A minibinder for a DUF86 domain-containing protein

A site that mixes charged and nonpolar groups asks two things of a binder. Nonpolar surface must be covered closely, and polar groups that lose their water need new partners. The largely helical site on this DUF86 domain-containing protein from Flavobacteriales poses both problems to a 70-residue minibinder. All structures and binding outcomes here are computer predictions, not measurements.

Target sequence: MEIDKNLFRLEHIAENIERIENLIKILHSFDNFERKWIESEAMIQCFEIIGEAANHISEDLKGKYPEVAWNEIRGMRNYISHEYFGLQLDSLWDAAINDIPILKKQILKIKSDLTTKS

Starting binder sequence: SLEAEIFVKRSEIRQLERELRERGIDYEPVDHEEIRKLLAGQGPLTEEELEAIVAKFEAIIARLEEALAQ

Predicted complex (target, then binder):
């Protein structure tokens, strides 16, 4: 039951990572991200979903994967939720370019471990 | 919150690096693997640990800003 909930959250994270990757391909650059409001809102929503899903992953599972930057993901969620008027799109673009590829590999590994061990 | 501050400051470091690269200015490289290890962990960081990370990021930002001002 708890493993099913964690896997569900991991699937949501992976789906939104893929959406971010597709948005990066469409946008190509930060200048386009900043100017194209529909795509920027879509990317913000993806980060919100990733942060919320990660926040609901059990502490037991997080403890087994300490290499994941769980604290940074929580910081990102808090930033989006509480500083909306001062939201710096360049911070989100940098996370999309630099952090998302690493998180993708980590999330896919966790999903694989959960599905092959059970 | 300190966690949100850390997220923004890490992005600020990357932005400064990008500008230094675009202008062709040499600078002491940032050790991003060390940063990821500081942010990884087996549970929530204490407020003291978070404050130490913020101070480290501020020192890096100051160094990069100094390089950019040349």
């Amino acid at each position: 039951m708890e493993i099913d909930k964690n896997l569900f959250r991991l699937e949501h994270i992976a789906e939104n990572i893929e959406r971010i990757e597709n948005l990066i391909k469409i946008l190509h650059s930060f200048d386009n991200f900043e100017r194209k409001w529909i795509e920027s809102e879509a990317m913000i929503q993806c980060f919100e979903i990733i942060g919320e899903a990660a926040n609901h992953i059990s502490e037991d599972l997080k403890g087994k994967y300490p290499e994941v930057a769980w604290n940074e993901i929580r910081g990102m969620r808090n930033y989006i939720s509480h500083e909306y008027f001062g939201l710096q799109l360049d911070s989100l673009w940098d996370a999309a370019i630099n952090d998302i590829p690493i998180l993708k590999k980590q999330i896919l590994k966790i999903k694989s471990d959960l599905t092959t061990k059970s | 919150s300190l966690e949100a501050e850390i997220f923004v400051k890490r992005s600020e470091i990357r932005q400064l690096e990008r500008e230094l690269r675009e202008r062709g200015i040499d600078y002491e490289p940032v050790d991003h693997e060390e940063i990821r290890k500081l942010l990884a962990g087996q549970g929530p960081l204490t407020e003291e640990e978070l404050e130490a990370i913020v101070a480290k990021f501020e020192a890096i930002i100051a160094r990069l800003e100094e390089a950019l001002a040349q």

At the start, the binder's first helix lies along the site. Its F7 sits among target G75, M76, Y79, S91, L92 and A95, while its A4 and V8 rest on Y79. Binder E3, R10, R14 and R18 form salt bridges with target R74, E72, D99 and D94, respectively. The end of the second helix and the following loop reach the target around P66 and N71.

The first trial examines E3D/G41Y. Predicted binding is enhanced. In the binder's loop, G41 offers only a backbone hydrogen bond to target P66. Y41 keeps it, lies against K62, P66, W70 and N71, and hydrogen bonds to E59, as suits a broad ring with a polar tip. The shorter D3 preserves the links to target R74 and N78 and adds contact with G75. Binder Q15 and R18 lose their bonds to target D90 and D94. The new tyrosine contacts plausibly drive the gain, though neither change is tested alone. Both are carried forward.

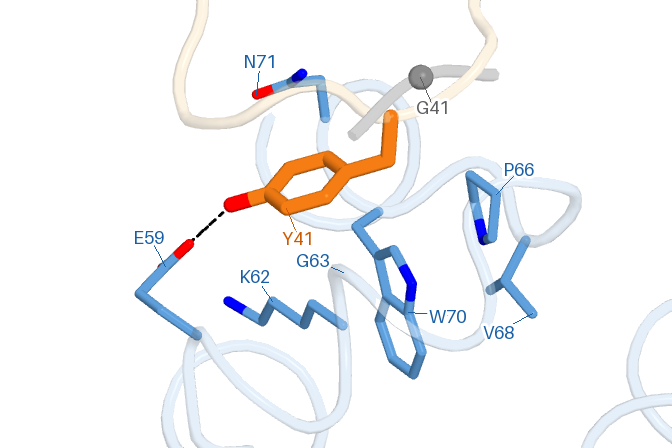
G41Y beside target E59, K62, P66, W70 and N71, with the old side chain gray, the new one orange and target residues blue. The close-ups each come from a single predicted structure, whose polar contacts are dashed; the description keeps to bonds found in a majority of the models.

Versus the best design so far, the R10K/Y41V variant is probably a far weaker binder. No reliable placement on the target emerges, so only the old contacts offer clues. Lysine keeps the charge with which R10 pairs with target E72, but valine lacks the reach and hydroxyl of Y41, a likely cost.

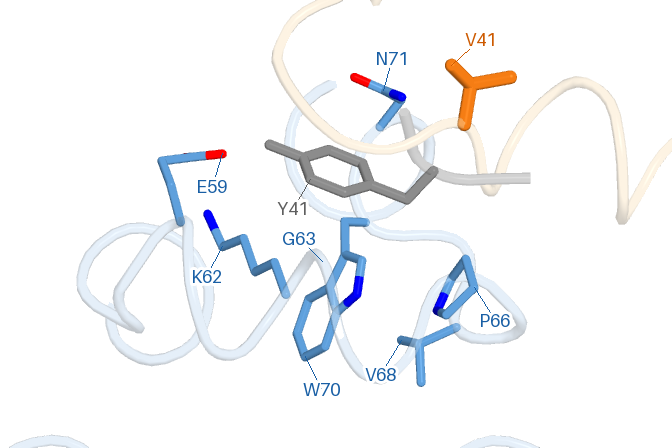
Y41V near target E59, K62, P66 and W70.

S11A/R14N/L39R renders the binder more potent in the prediction. At the end of the second helix, L39 only grazes target A69 and E72, whereas R39 rests on A69 and forms a salt bridge with E72. In the first helix, A11 stays against target S91 and D94 but cannot hydrogen bond to D94. N14 gives up the arginine's bridges to D94 and D99, and binder R10 picks up D99. This rearranged charge pairing may outweigh the losses, and all three changes are kept.

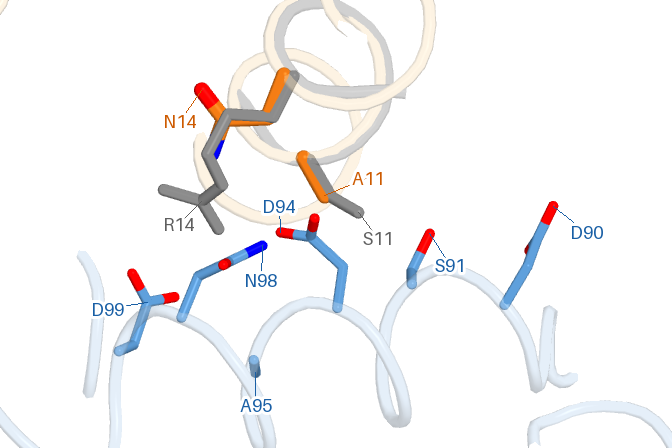
S11A and R14N near target S91, D94, N98 and D99.

For the R39L/Y41G variant, computed affinity falls sharply. It has no dependable pose, and it lacks both the arginine that pairs with target E72 and the ring that covers P66 and W70. The starting design docks with these same leucine and glycine residues, so the intervening changes may have left the binder more reliant on this region.

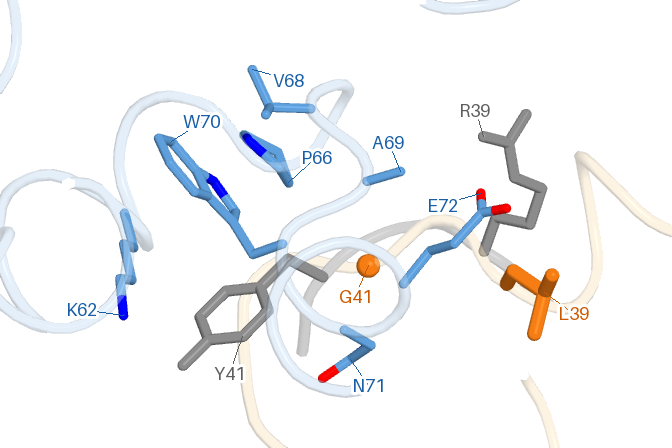
Y41G and R39L near target P66, A69, W70 and E72.

With A11R/Y41M present, the binder's hold is expected to loosen greatly. The complex is too uncertain to read. Arginine may crowd the spot where A11 meets target S91 and D94, while flexible methionine has neither the flat face of Y41 nor a hydroxyl for target E59.

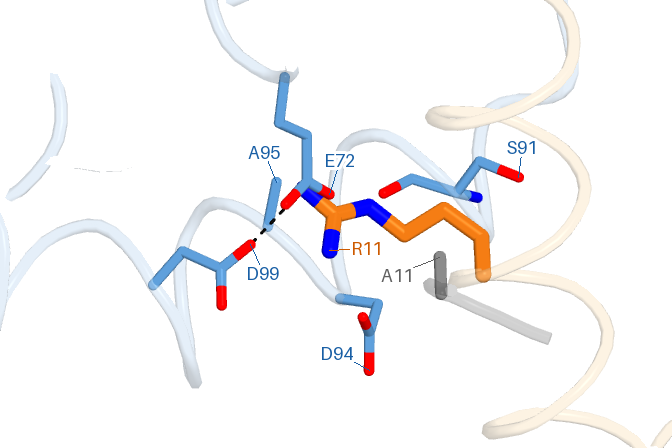
A11R near target S91, D94 and A95.

The next trial examines A11S/A40Q. Modelled binding is enhanced. S11 regains its hydrogen bond to target D94, although binder Q15 loses one to the backbone of D90. In the loop, Q40 merely brushes target P66, as alanine does. The serine hydroxyl is a plausible contributor, but an earlier gain accompanies its removal, so any benefit looks modest or dependent on its neighbours. Both changes are retained.

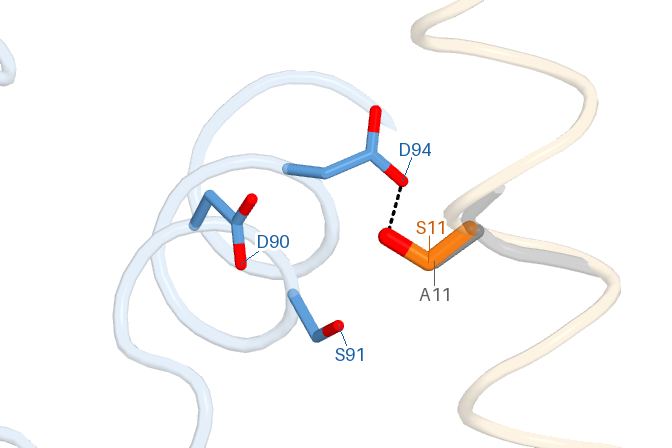
A11S beside target D90, S91 and D94.

Against the best design so far, Q15L/Y41R/L50F probably makes a much weaker binder. No convincing pose is found. Leucine replaces a polar contact with target D90, and phenylalanine enlarges a third-helix residue that hardly reaches R74. Arginine at 41 could in principle pair with target E59, but it brings positive charge toward K62 and removes the aromatic ring.

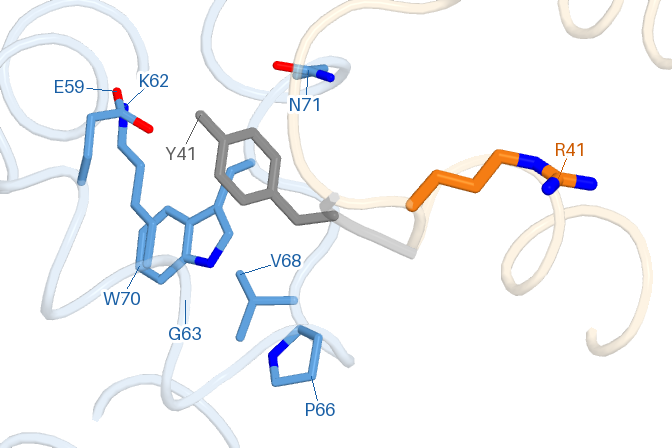
Y41R near target E59, K62, P66 and W70.

A4H/F7Q/R10W is predicted to render the binder far less potent. It also docks differently. H4 finds no lasting partner, whereas A4 rests on target Y79. Q7 abandons the phenylalanine's pocket and only skims target R35. W10 exchanges the salt bridges to E72 and D99 for contact with target R35, W37 and S40 and a hydrogen bond to the backbone of E34. Losing a nonpolar anchor and a charged one together probably undoes the original arrangement.

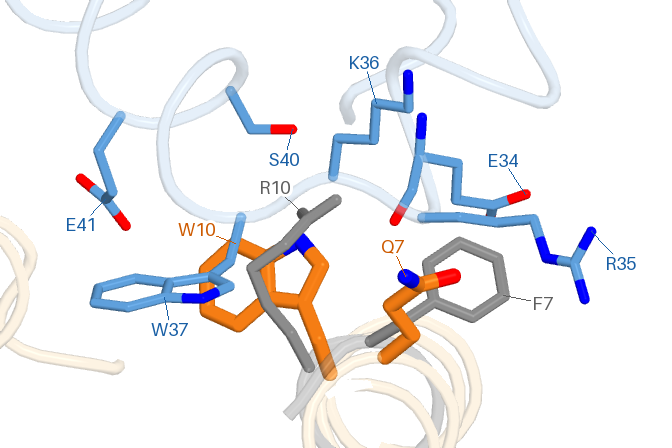
R10W and F7Q near target E34, R35, W37 and S40, with the old binder laid onto the new pose.

For R10E/R39Y, predicted affinity falls steeply. The binder's position is unresolved, but the charges suggest a reason. Both arginines pair with target E72, and R10 also with D99. Tyrosine removes one positive charge, and glutamate reverses the other beside these acids.

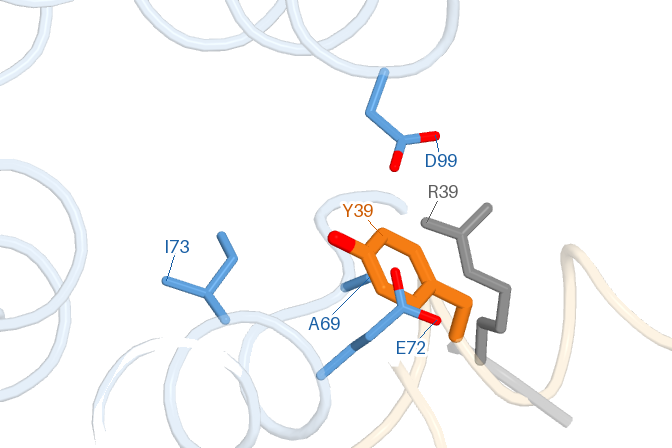
R39Y near target A69, E72 and D99, with the variant laid onto the earlier design's pose.

Provided Y41L/L45R is present, the modelled hold loosens markedly. No trustworthy complex forms. Leucine is nonpolar but cannot reproduce the tyrosine's flat face or its bond to target E59. Arginine replaces a loop residue lying against target N71 and may be repelled by nearby R74.

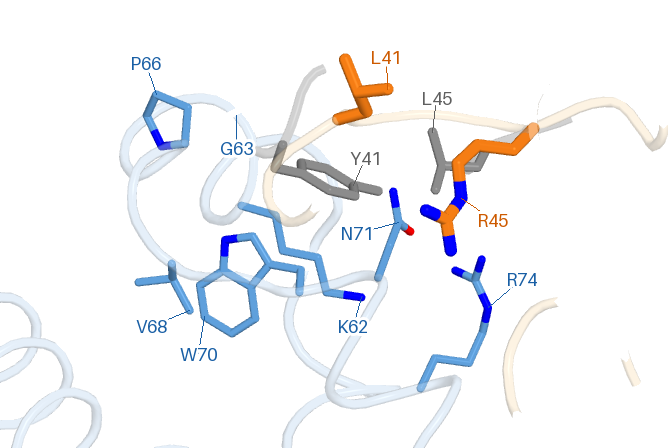
Y41L and L45R near target P66, W70, N71 and R74.

Here D3S/F7L/P44S is examined. Predicted binding is greatly diminished. Without a settled pose, the cause can only be inferred. Serine cannot supply the salt bridge from D3 to target R74, and leucine may underfill the space F7 occupies among M76, Y79 and L92. P44 has little target contact, though proline may stiffen the binder's loop.

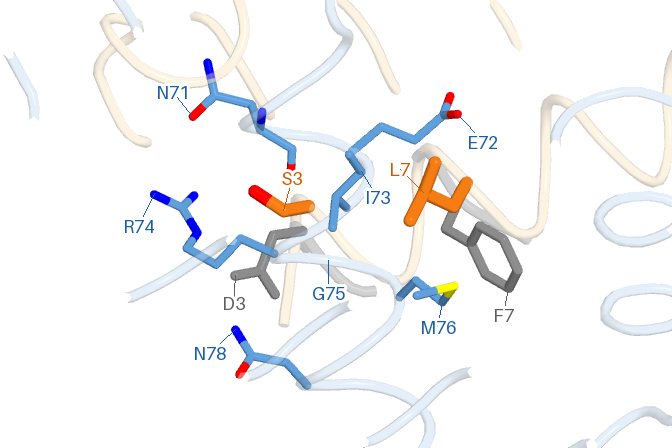
F7L and D3S near target R74, G75, M76 and N78, with the variant laid onto the earlier design's pose.

Compared with the best design so far, F7R/Q15N is probably much the weaker binder. Its docking is uncertain. Arginine would put a charge into the largely nonpolar pocket around F7, which seems more disruptive than shortening the amide that touches target D90.

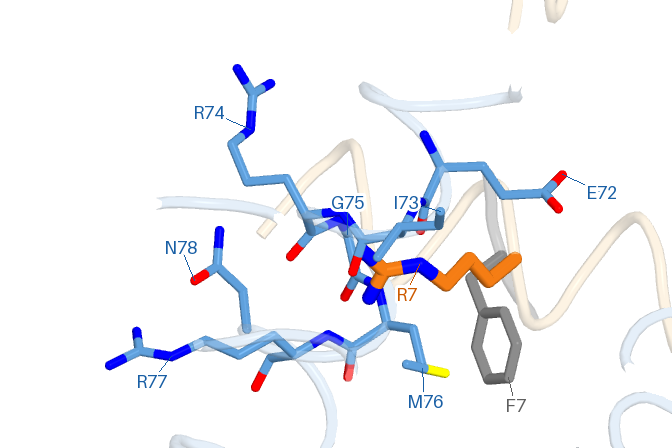
F7R near target E72, G75 and M76, with the variant laid onto the earlier design's pose.

I6V/L45N renders the binder more potent, as computed. N45 keeps the leucine's contact and backbone hydrogen bond with target N71 and adds a side-chain hydrogen bond, one amide being a natural partner for another. In the first helix, the smaller V6 largely withdraws from target E72. The new bond is the more evident explanation, though the changes are not separated. Both are carried forward.

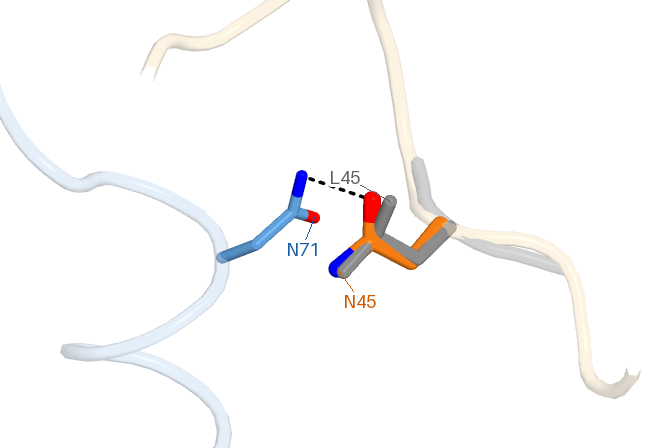
L45N beside target N71.

For the F7L/Q40S variant, expected affinity drops a long way. Its binding geometry remains undefined. Q40 scarcely meets target P66, so suspicion falls mainly on the loss of the F7 ring from against M76, Y79, L92 and A95, in keeping with the earlier leucine variant.

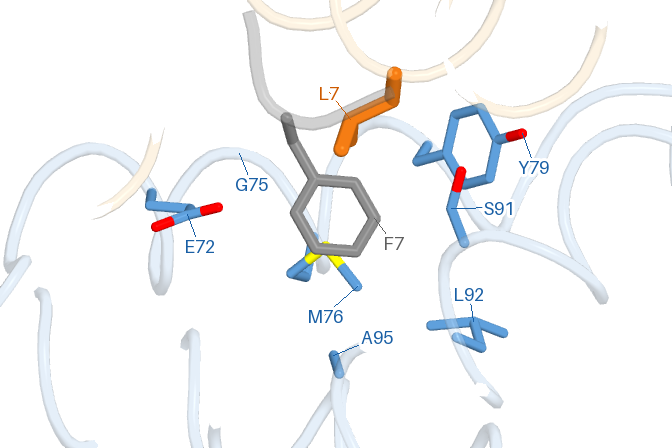
F7L near target M76, Y79, L92 and A95.

With S1T/F7Y/S11G in place, the binder's hold is predicted to loosen severely. No credible pose results. S1 is peripheral, only just reaching target N78. Tyrosine keeps the ring at 7 but may bury a hydroxyl without a partner, while glycine removes the S11 bond to target D94 and may weaken the helix.

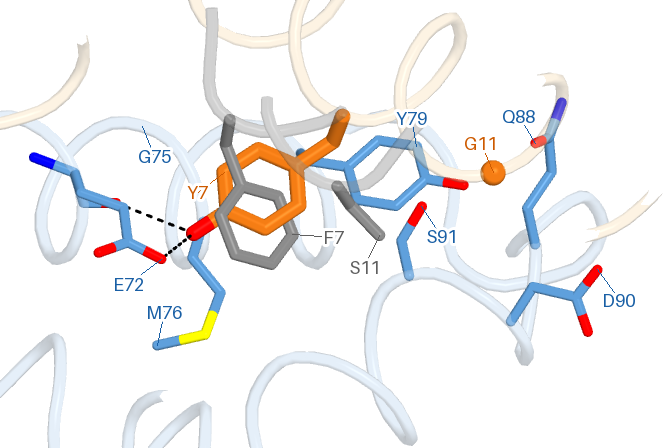
F7Y and S11G near target M76, Y79, D90 and S91.

This trial examines R10N/Y41S. Computed binding is much diminished. The binder has no clear placement. Neutral asparagine cannot form salt bridges to target E72 and D99, and serine, despite its hydroxyl, is probably too short to reach E59 or cover P66 and W70.

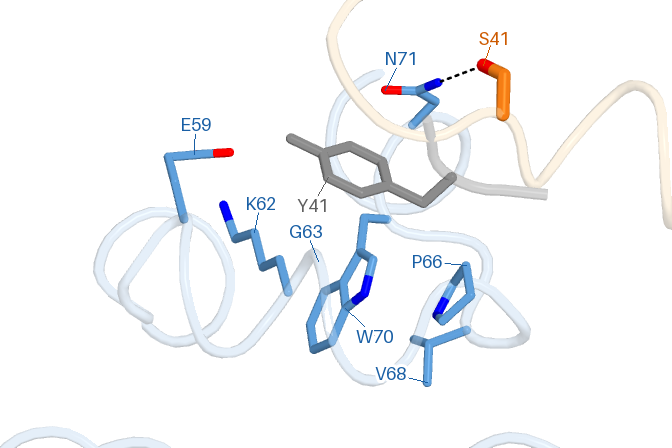
Y41S near target E59, P66 and W70.

Versus the best design so far, D3N/S11V/P44A is probably a far weaker binder. The pose shifts. N3 loses the salt bridge to target R74 and the hydrogen bond to N78, V11 touches S91 but leaves D94, and A44 has no persistent contact. Binder F7 also slips off target L92, and N14 loses a hydrogen bond to D94, suggesting that local changes unseat the helix more widely.

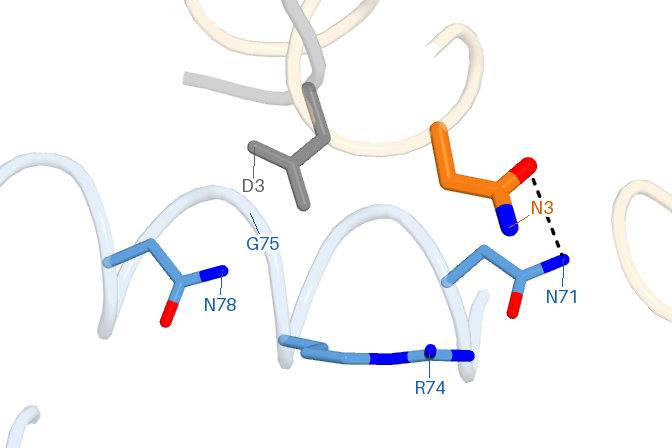
D3N near target N71, R74, G75 and N78.

D3N/S11G is predicted to render the binder less potent. N3 again loses the bonds to target R74 and N78, and G11 keeps only a faint contact with D94. Missing polar links at two points on the helix plausibly explain the decline. It is milder than in the previous trial, which shares D3N, so valine at 11 or alanine at 44 seems to cost more than glycine at 11.

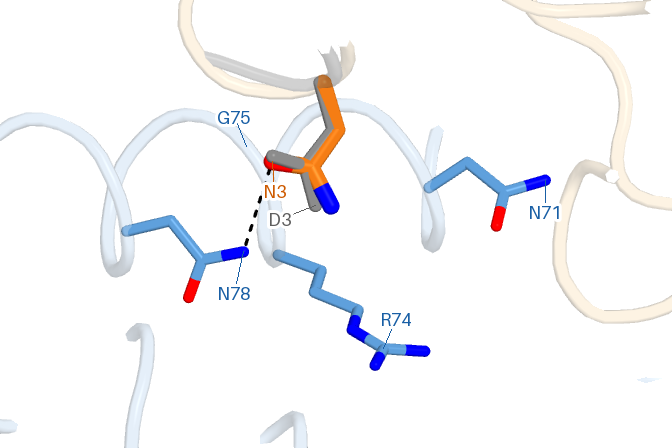
D3N beside target R74, G75 and N78.

The best design overall is the one reached with I6V/L45N. It differs from the start by E3D/I6V/R14N/L39R/A40Q/G41Y/L45N, is predicted to bind far better, and has a confidently modelled interface.

Final binder sequence: SLDAEVFVKRSEINQLERELRERGIDYEPVDHEEIRKLRQYQGPNTEEELEAIVAKFEAIIARLEEALAQ

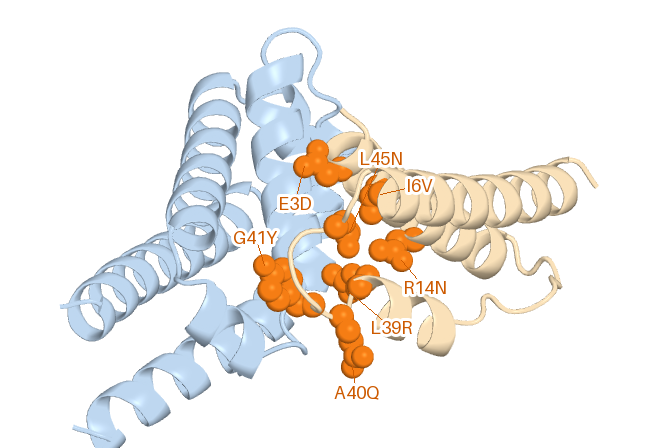
The whole final complex, with the target pale blue, the binder pale orange and side chains that differ from the start as orange spheres.

The predictions favor two aromatic anchors on the binder: phenylalanine at 7, against target M76, Y79, L92 and A95, and tyrosine at 41, covering K62, P66, W70 and N71 while bonding to E59. Every variant that replaces either fares far worse, though always alongside other changes. Binder A4 and V8 complete the nonpolar contact with target Y79.

Around these anchors, the predictions favor matched polar groups: aspartate at binder position 3 for target R74 and N78, arginines at 10 and 39 for E72, with R10 also reaching D99, and asparagine at 45 for N71. Position 11 suits a small residue, with serine joining binder N14 and R18 around target D94. They argue against smaller or more polar residues at 7, nonaromatic ones at 41, bulk at 11, and removing or reversing the charges at 3, 10 and 39.